Biochemist: An arginine stands out from a largely nonpolar helix at this site on SecB, the protein-export chaperone from Alistipes. How does the starting design meet it?

The target sequence is MTNEIAKFRFAGFSIRKSAIEIKNHNAIAPNMSLNLDLAGEHIVNECRYNLYMKVGVQDKSKSVKANIEVIGYYEFDNDCKEQELSDYFYINAPAILFPYVRAYLATLSTLSGLSNPIMIPTMNLTKFAEQLKENTTAR

The starting design, an 85-residue minibinder, is NISPEELSFAAQLFADLMASVQLNGGKYLDFYMKEIKEMELSDEALIIATKMPGVKKSAAKKVIDILIKNGYKKAAEQVEKELNQ

Computed backbone of the complex, before any changes:
């Protein structure tokens, strides 16, 4: 158990797009609508996985809008079984990367002068596993 | 035995601890510790979760301290173990 889980490692992330639009800096955003798009890239000969995550948030009054695009970088051992890779790519990877987008948005919104920071919720990301699998390519 | 959903939440909340230290100096550590407690995440799930996102040296000390403070000694020991790799 522990050896197999240690075989999949988060190697970092990069922000590819960071956009925030604020029409009212005193907006309260308790009911942010959130859009999440996931895609993956399995780099077979290097035992690497890249997770592409696009997060869009907007409040009901349309006073605040943000769009973040991030890539998560992952490494894994060359002896991982196919089912293990499936769990790593489609369940574990989103769970690891989403928190970094959450922290980024809270920080970005605060630095942008928004009185109430954008805090996207903890959510069950396993619901996206099949969509992510369909949107994952190997090269 | 740990369900995929519990493991996913444990991974998210552990990564939240790491990300908070890295990106905002740990501003939300107490918030995420409260969520871990309220979700009643098991020690086993948290120990496994420490291995999934890995341990960032820049965040490790603060995460170890907050885990110990909140009674998650085994998870903190696993973070310290990961730090020496």
């Amino acid at each position: 158990m522990t050896n197999e889980i240690a075989k999949f490692r988060f190697a970092g992330f990069s922000i590819r797009k960071s956009a925030i639009e604020i029409k009212n800096h005193n907006a309260i955003a308790p009911n942010m609508s959130l859009n999440l798009d996931l895609a993956g890239e399995h780099i077979v000969n290097e035992c690497r996985y890249n997770l592409y995550m696009k997060v869009g948030v907007q409040d009901k009054s349309k006073s605040v809008k943000a769009n973040i695009e991030v890539i998560g970088y992952y490494e894994f051992d060359n002896d991982c079984k196919e089912q293990e890779l499936s769990d790593y790519f489609y369940i574990n990877a989103p769970a690891i990367l989403f928190p970094y987008v959450r922290a980024y948005l809270a920080t970005l919104s605060t630095l942008s002068g928004l009185s109430n920071p954008i805090m996207i919720p903890t959510m069950n990301l396993t619901k996206f596993a099949e969509q992510l699998k369909e949107n994952t390519t190997a090269r | 035995n740990i369900s995929p959903e519990e493991l996913s939440f444990a991974a998210q909340l552990f990564a939240d601890l790491m990300a908070s230290v890295q990106l905002n100096g740990g501003k939300y550590l107490d918030f995420y510790m409260k969520e871990i407690k309220e979700m009643e995440l098991s020690d086993e799930a948290l120990i496994i979760a420490t291995k999934m996102p890995g341990v960032k040296k820049s965040a490790a000390k603060k995460v170890i301290d907050i885990l110990i403070k909140n009674g998650y000694k085994k998870a903190a020991e696993q973070v310290e173990k990961e730090l020496n790799q």

Structural biologist: That arginine is the target's R102, and it forms a salt bridge with the binder's D16. Binder helix 1 lies along the target helix that carries I96, P99, Y100 and A103, and also meets the stretch from T122 to L125. Helices 2 and 3 add flanking contacts. All structures and binding outcomes here are computational estimates, and none has been measured.

Biochemist: What does K74→E do to the binder?

Structural biologist: K74, in helix 5, has no lasting contact with the target, and reversing its charge leaves predicted affinity about the same. The glutamate finds no partner either, probably being too far away. The starting design remains the template, the best design so far, on which each mutant is built.

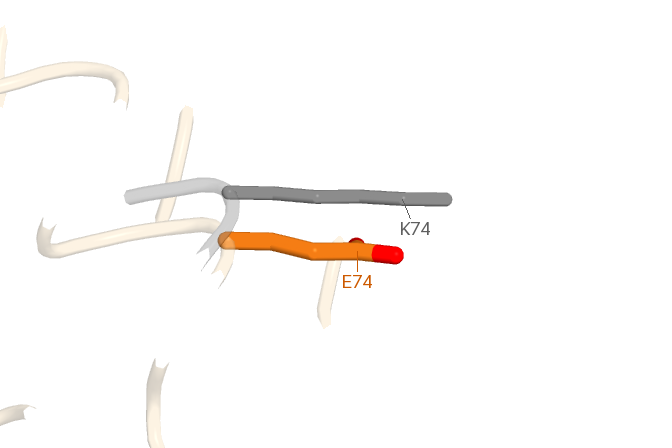
K74→E has no target residue near enough to draw; close-ups show the old side chain in gray, the new one in orange and target residues in blue. Only one of the repeated predictions is pictured each time, with dashes for its possible hydrogen bonds; the text goes by what most predictions agree on, which may be fewer bonds.

Biochemist: And F31→K, in helix 2?

Structural biologist: F31 has no consistent target contact in the template. The mutant comes out ahead in the prediction and becomes the new template. K31 rests against the target's M119, presumably through its hydrocarbon stem. The binder's N24 also gains a hydrogen bond to the backbone of target A103, and its Q12 reaches target T122, so the benefit may come from a small resettling of the interface.

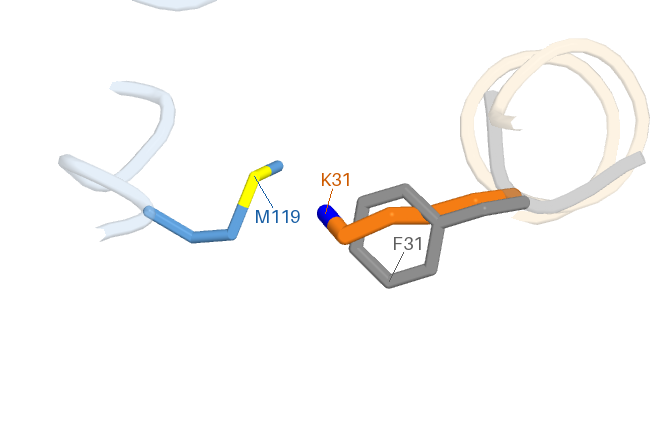
F31→K is shown with the target's M119.

Biochemist: What about A15→L?

Structural biologist: A15, in helix 1, sits against the target's I96 and P99. With leucine, predicted binding is far weaker, and the template stays. L15 touches the same residues, but the binder loses hydrogen bonds from Q12 to target R102 and from N24 to target A103. Leucine suits the nonpolar surroundings chemically, yet its bulk probably wedges the helices apart.

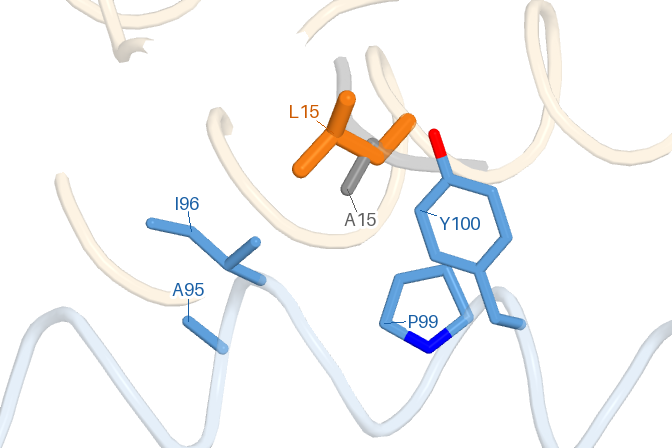
A15→L is shown with the target's A95, I96, P99 and Y100.

Biochemist: How does P53→T fare?

Structural biologist: P53, in helix 3, leans on the target's I96. Predicted affinity increases, so T53 joins K31 in the template. The threonine only grazes target F10, I96 and Y100, while the binder's Q78 and E82 gain hydrogen bonds to target N3 and K31 leaves target M119. Replacing proline restores a backbone NH and may let helix 3 settle differently; the threonine's own contacts don't explain the gain.

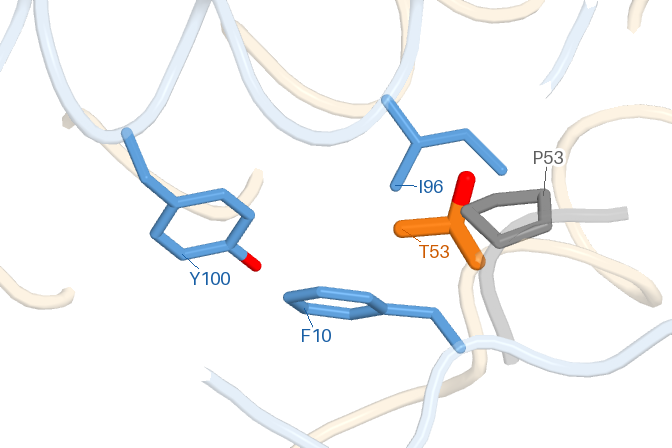
P53→T is shown with the target's F10, I96 and Y100.

Biochemist: What happens with P4→T, near the start of helix 1?

Structural biologist: P4 only brushes the target's I91 and T126. Predicted binding is essentially unchanged, and the proline stays. T4 sits more firmly against I91, while the binder's E5 loses a hydrogen bond to target N124. Those changes may cancel, or both may be too peripheral to matter.

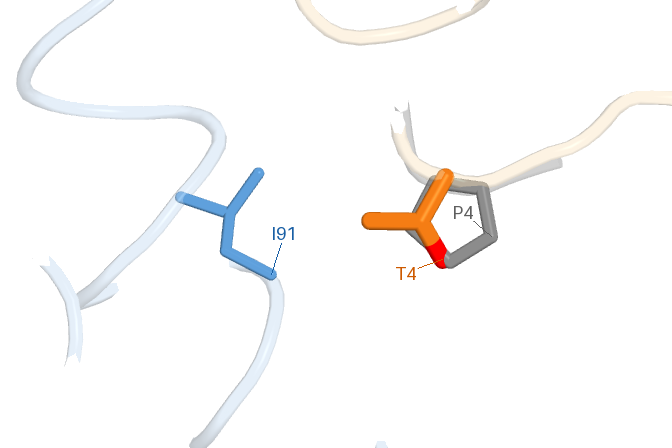
P4→T is shown with the target's I91.

Biochemist: And A19→L, further along that helix?

Structural biologist: A19 lies against the target's Y100. This mutant comes out far behind in the prediction and is set aside. L19 reaches target P99 as well as Y100, but the binder's Q12 loses its hold on target R102 and T122, and E5 its hydrogen bond to target N124. The larger side chain probably displaces helix 1, costing more than the added nonpolar contact returns.

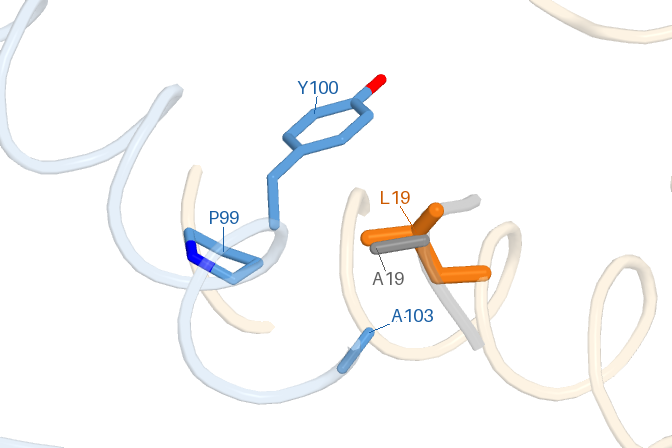
A19→L is shown with the target's P99, Y100 and A103.

Biochemist: What does A15→L do now that the template carries T53?

Structural biologist: A15 still rests on the target's I96 and P99, and predicted affinity again decreases sharply, so alanine stays. L15 keeps those neighbors, but the binder's Q12 again lets go of target R102, and here of T122 too. The same result in both backgrounds suggests there is too little room for leucine.

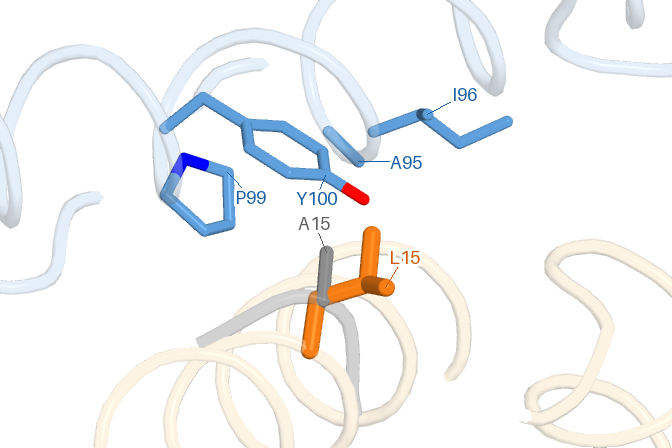
A15→L, in the template with T53, is shown with the target's A95, I96, P99 and Y100.

Biochemist: What about K81→L, in helix 5?

Structural biologist: K81 lies against the target's N3. The mutant is level with the template in the prediction and isn't kept. L81 makes the same contact, which suggests that the lysine's charge contributes little there.

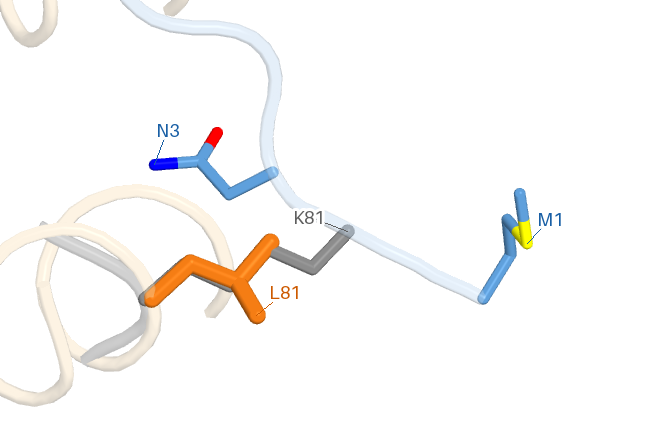
K81→L is shown with the target's M1 and N3.

Biochemist: And E35→D?

Structural biologist: E35, in helix 2, hydrogen-bonds to the target's T122. Shortening it is expected neither to help nor to hurt, so the template stands. D35 hardly reaches T122, and the bond is gone. An exposed hydrogen bond may be worth little because water can replace it.

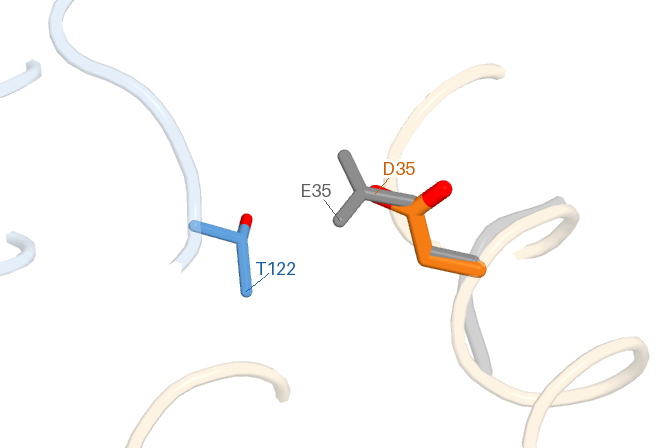
E35→D is shown with the target's T122.

Biochemist: How does E5→I turn out?

Structural biologist: E5, in helix 1, lies against the target's N124 and hydrogen-bonds to it. Predicted affinity holds steady, and E5 stays. The isoleucine gives up N124 and merely skims target T126, so this polar contact at the rim also looks dispensable.

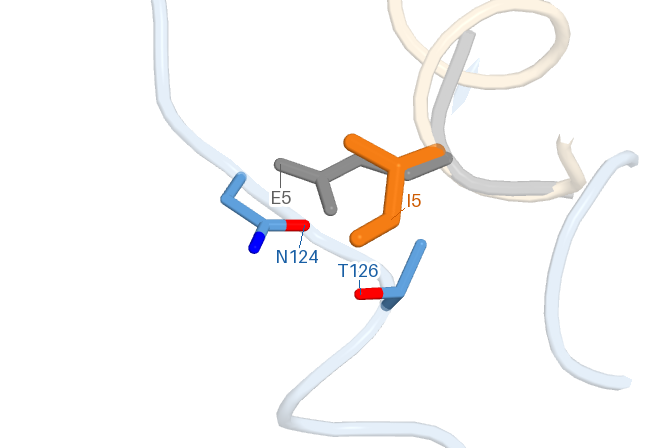
E5→I is shown with the target's N124 and T126.

Biochemist: What about E82→Y?

Structural biologist: E82, in helix 5, hydrogen-bonds to the target's N3. There is no real change in predicted binding, and the template is retained. The tyrosine just brushes target E4. The binder's Q78 switches its hydrogen bond from N3 to E4, and its K51 meets target E4 and A6. The target's N-terminal tail is probably flexible enough to trade partners at little cost.

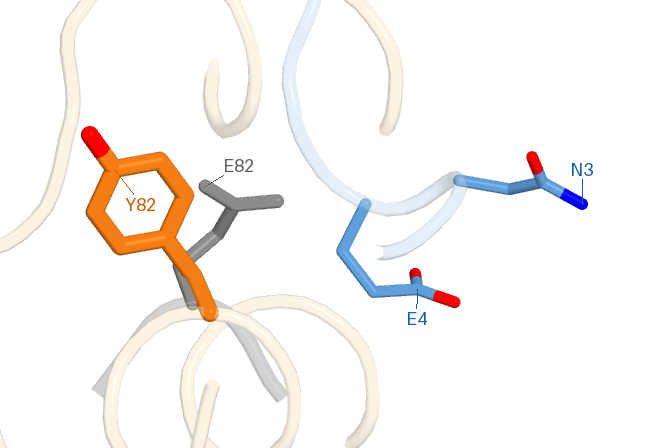
E82→Y is shown with the target's N3 and E4.

Biochemist: And Q85→P, at the binder's C-terminus?

Structural biologist: Q85 has only glancing contact with the target's N3, E4 and I5. The mutant ties with the template in the prediction and isn't adopted. P85 touches target M1 just as lightly, so there seems to be little to gain or lose here.

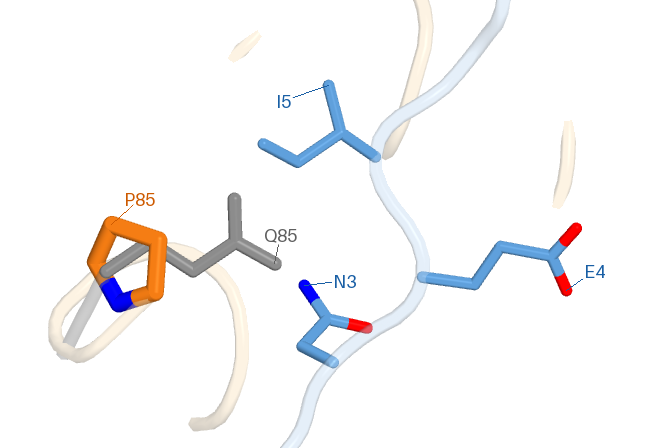
Q85→P is shown with the target's N3, E4 and I5.

Biochemist: What does A15→G do?

Structural biologist: It removes the methyl group that meets the target's I96 and P99. Predicted binding is about as strong as before, and alanine stays. G15 scarcely touches P99, while the binder's A11 settles against target A95. Taken with the leucine results, this suggests that staying small matters more here than the methyl's own contact.

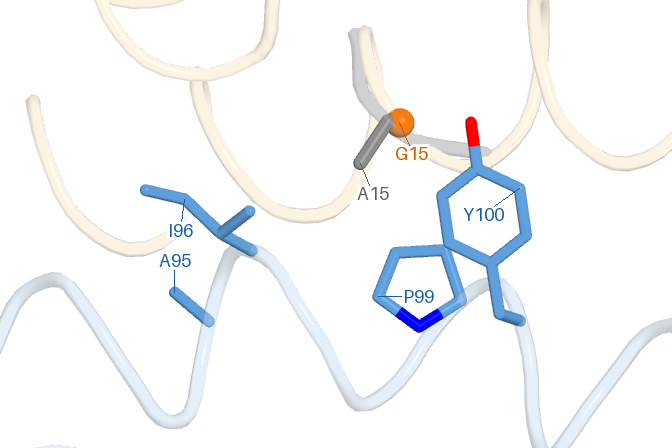
A15→G is shown with the target's A95, I96, P99 and Y100.

Biochemist: And its neighbor, with D16→G?

Structural biologist: D16 sits against the target's P99 and R102 and makes the salt bridge with that arginine. Predicted affinity hardly moves, and the template keeps D16. Glycine loses the bridge and retains only a faint contact with P99, while the binder's K31 and Y32 pick up target M119. Either those contacts compensate or the bridge is worth less than it looks.

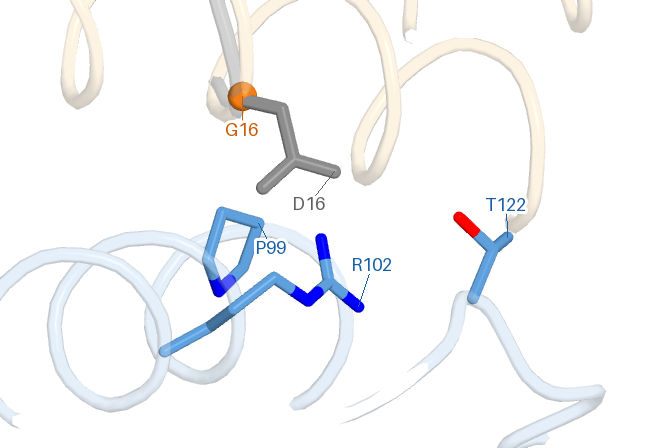
D16→G is shown with the target's P99, R102 and T122.

Biochemist: What about A11→K?

Structural biologist: A11, in helix 1, is in light contact with the target's A95 and I96. The substitution is expected to hurt and isn't carried forward. K11 reaches target N92 and hydrogen-bonds to it, but the binder loses hydrogen bonds from E5 to target N124 and from Q78 and E82 to target N3. A long, charged side chain beside this nonpolar patch may nudge the binder out of position.

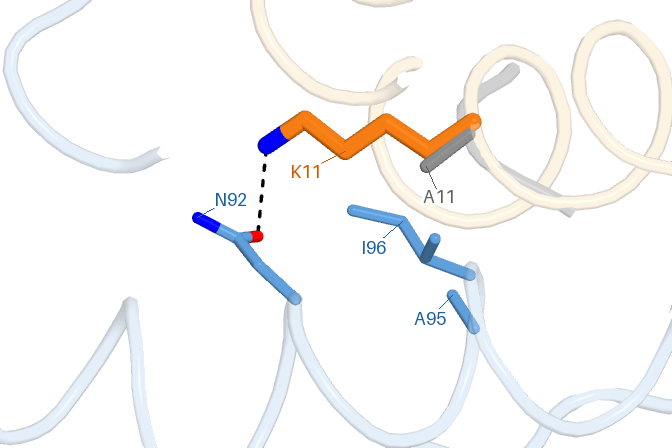
A11→K is shown with the target's N92, A95 and I96.

Biochemist: How does Q22→L fare?

Structural biologist: Q22, late in helix 1, hydrogen-bonds to the target's Y100. The prediction puts this mutant about even with the template, which stays. Leucine cannot make that bond and only grazes the tyrosine, so the bond appears to add little.

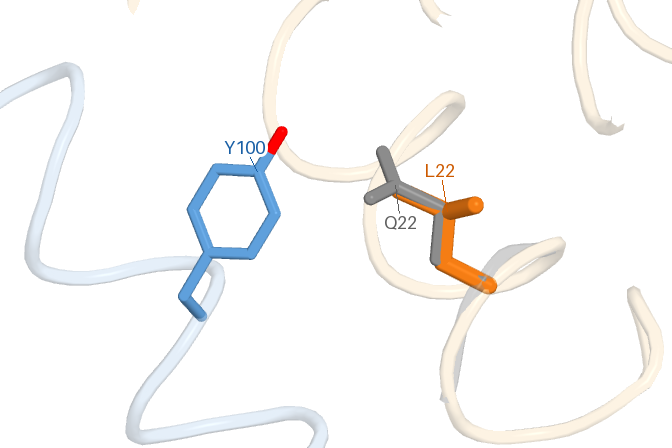
Q22→L is shown with the target's Y100.

Biochemist: And D16→E?

Structural biologist: D16, again, touches the target's P99 and pairs with R102. With glutamate, predicted binding is weaker, so aspartate stays. E16 keeps the salt bridge and the P99 contact, but the binder's Q12 loses target R102 and T122. Since glycine is tolerated, the likely problem is length: the extra methylene may disturb how Q12 meets the arginine.

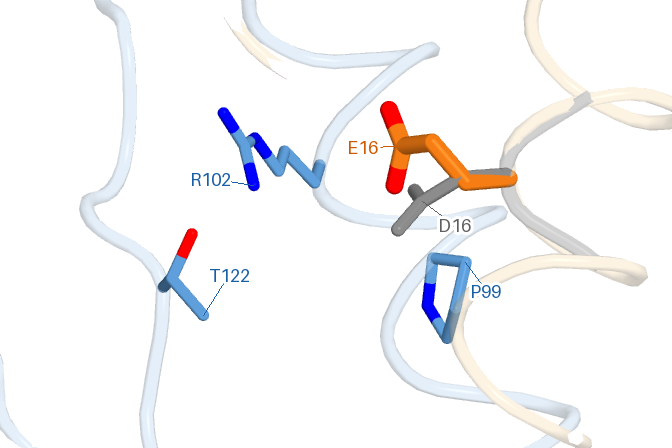
D16→E is shown with the target's P99, R102 and T122.

Biochemist: What happens with N24→T?

Structural biologist: N24, at the end of helix 1, rests on the target's A103 and hydrogen-bonds to its backbone and to target T107. Predicted affinity is much the same, and the template stands. T24 keeps the A103 contact without the hydrogen bonds, while the binder's L23 gains contact with target Y100, which may offset the loss.

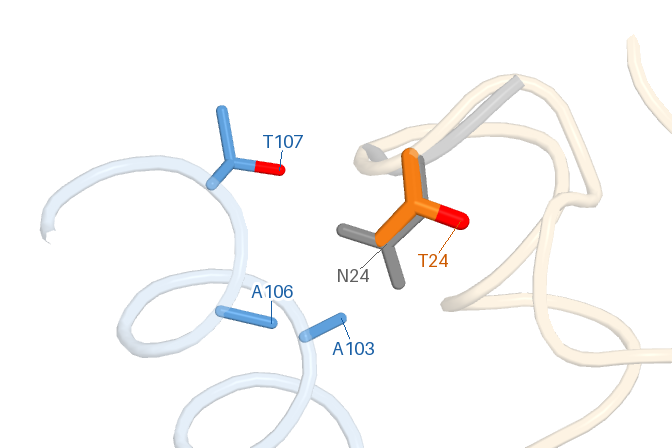
N24→T is shown with the target's A103, A106 and T107.

Biochemist: Which design is best overall?

Structural biologist: The one carrying F31→K/P53→T. It comes out far ahead of the start in the prediction, and its interface is modelled with confidence.

Its sequence is NISPEELSFAAQLFADLMASVQLNGGKYLDKYMKEIKEMELSDEALIIATKMTGVKKSAAKKVIDILIKNGYKKAAEQVEKELNQ

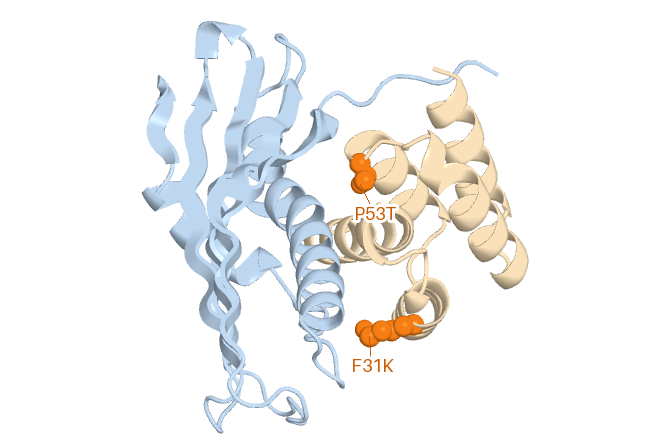
The final complex has the target in pale blue and the binder in pale orange, with the side chains of F31→K/P53→T as orange spheres.

Biochemist: So what does this target want from a binder?

Structural biologist: The predictions favor a helix lying close against the target's I96, P99 and Y100, with small side chains facing them: alanine or glycine at binder position 15, and alanine at 19. The binder's Q12 looks central, bonding to target R102 and the backbone of M123. It is never substituted, but it loses R102 in most of the mutants predicted to bind more weakly.

Nonpolar and aromatic side chains fill out the modelled interface, though their roles are also untested. The binder's F9 lies on target T122 to N124, L23 on A103 and Y104, Y28 on A106 and M119, and Y32 on R102. On the flanks, the predictions prefer lysine to phenylalanine at binder position 31 and threonine to proline at 53, perhaps through indirect effects. The side-chain hydrogen bonds of the binder's E5, Q22, N24, E35 and E82 each appear expendable individually.

What the predictions disfavor is added bulk along the contact face of helix 1: leucine at 15 or 19, lysine at 11 and glutamate at 16. A close fit there seems to count for more than an extra contact.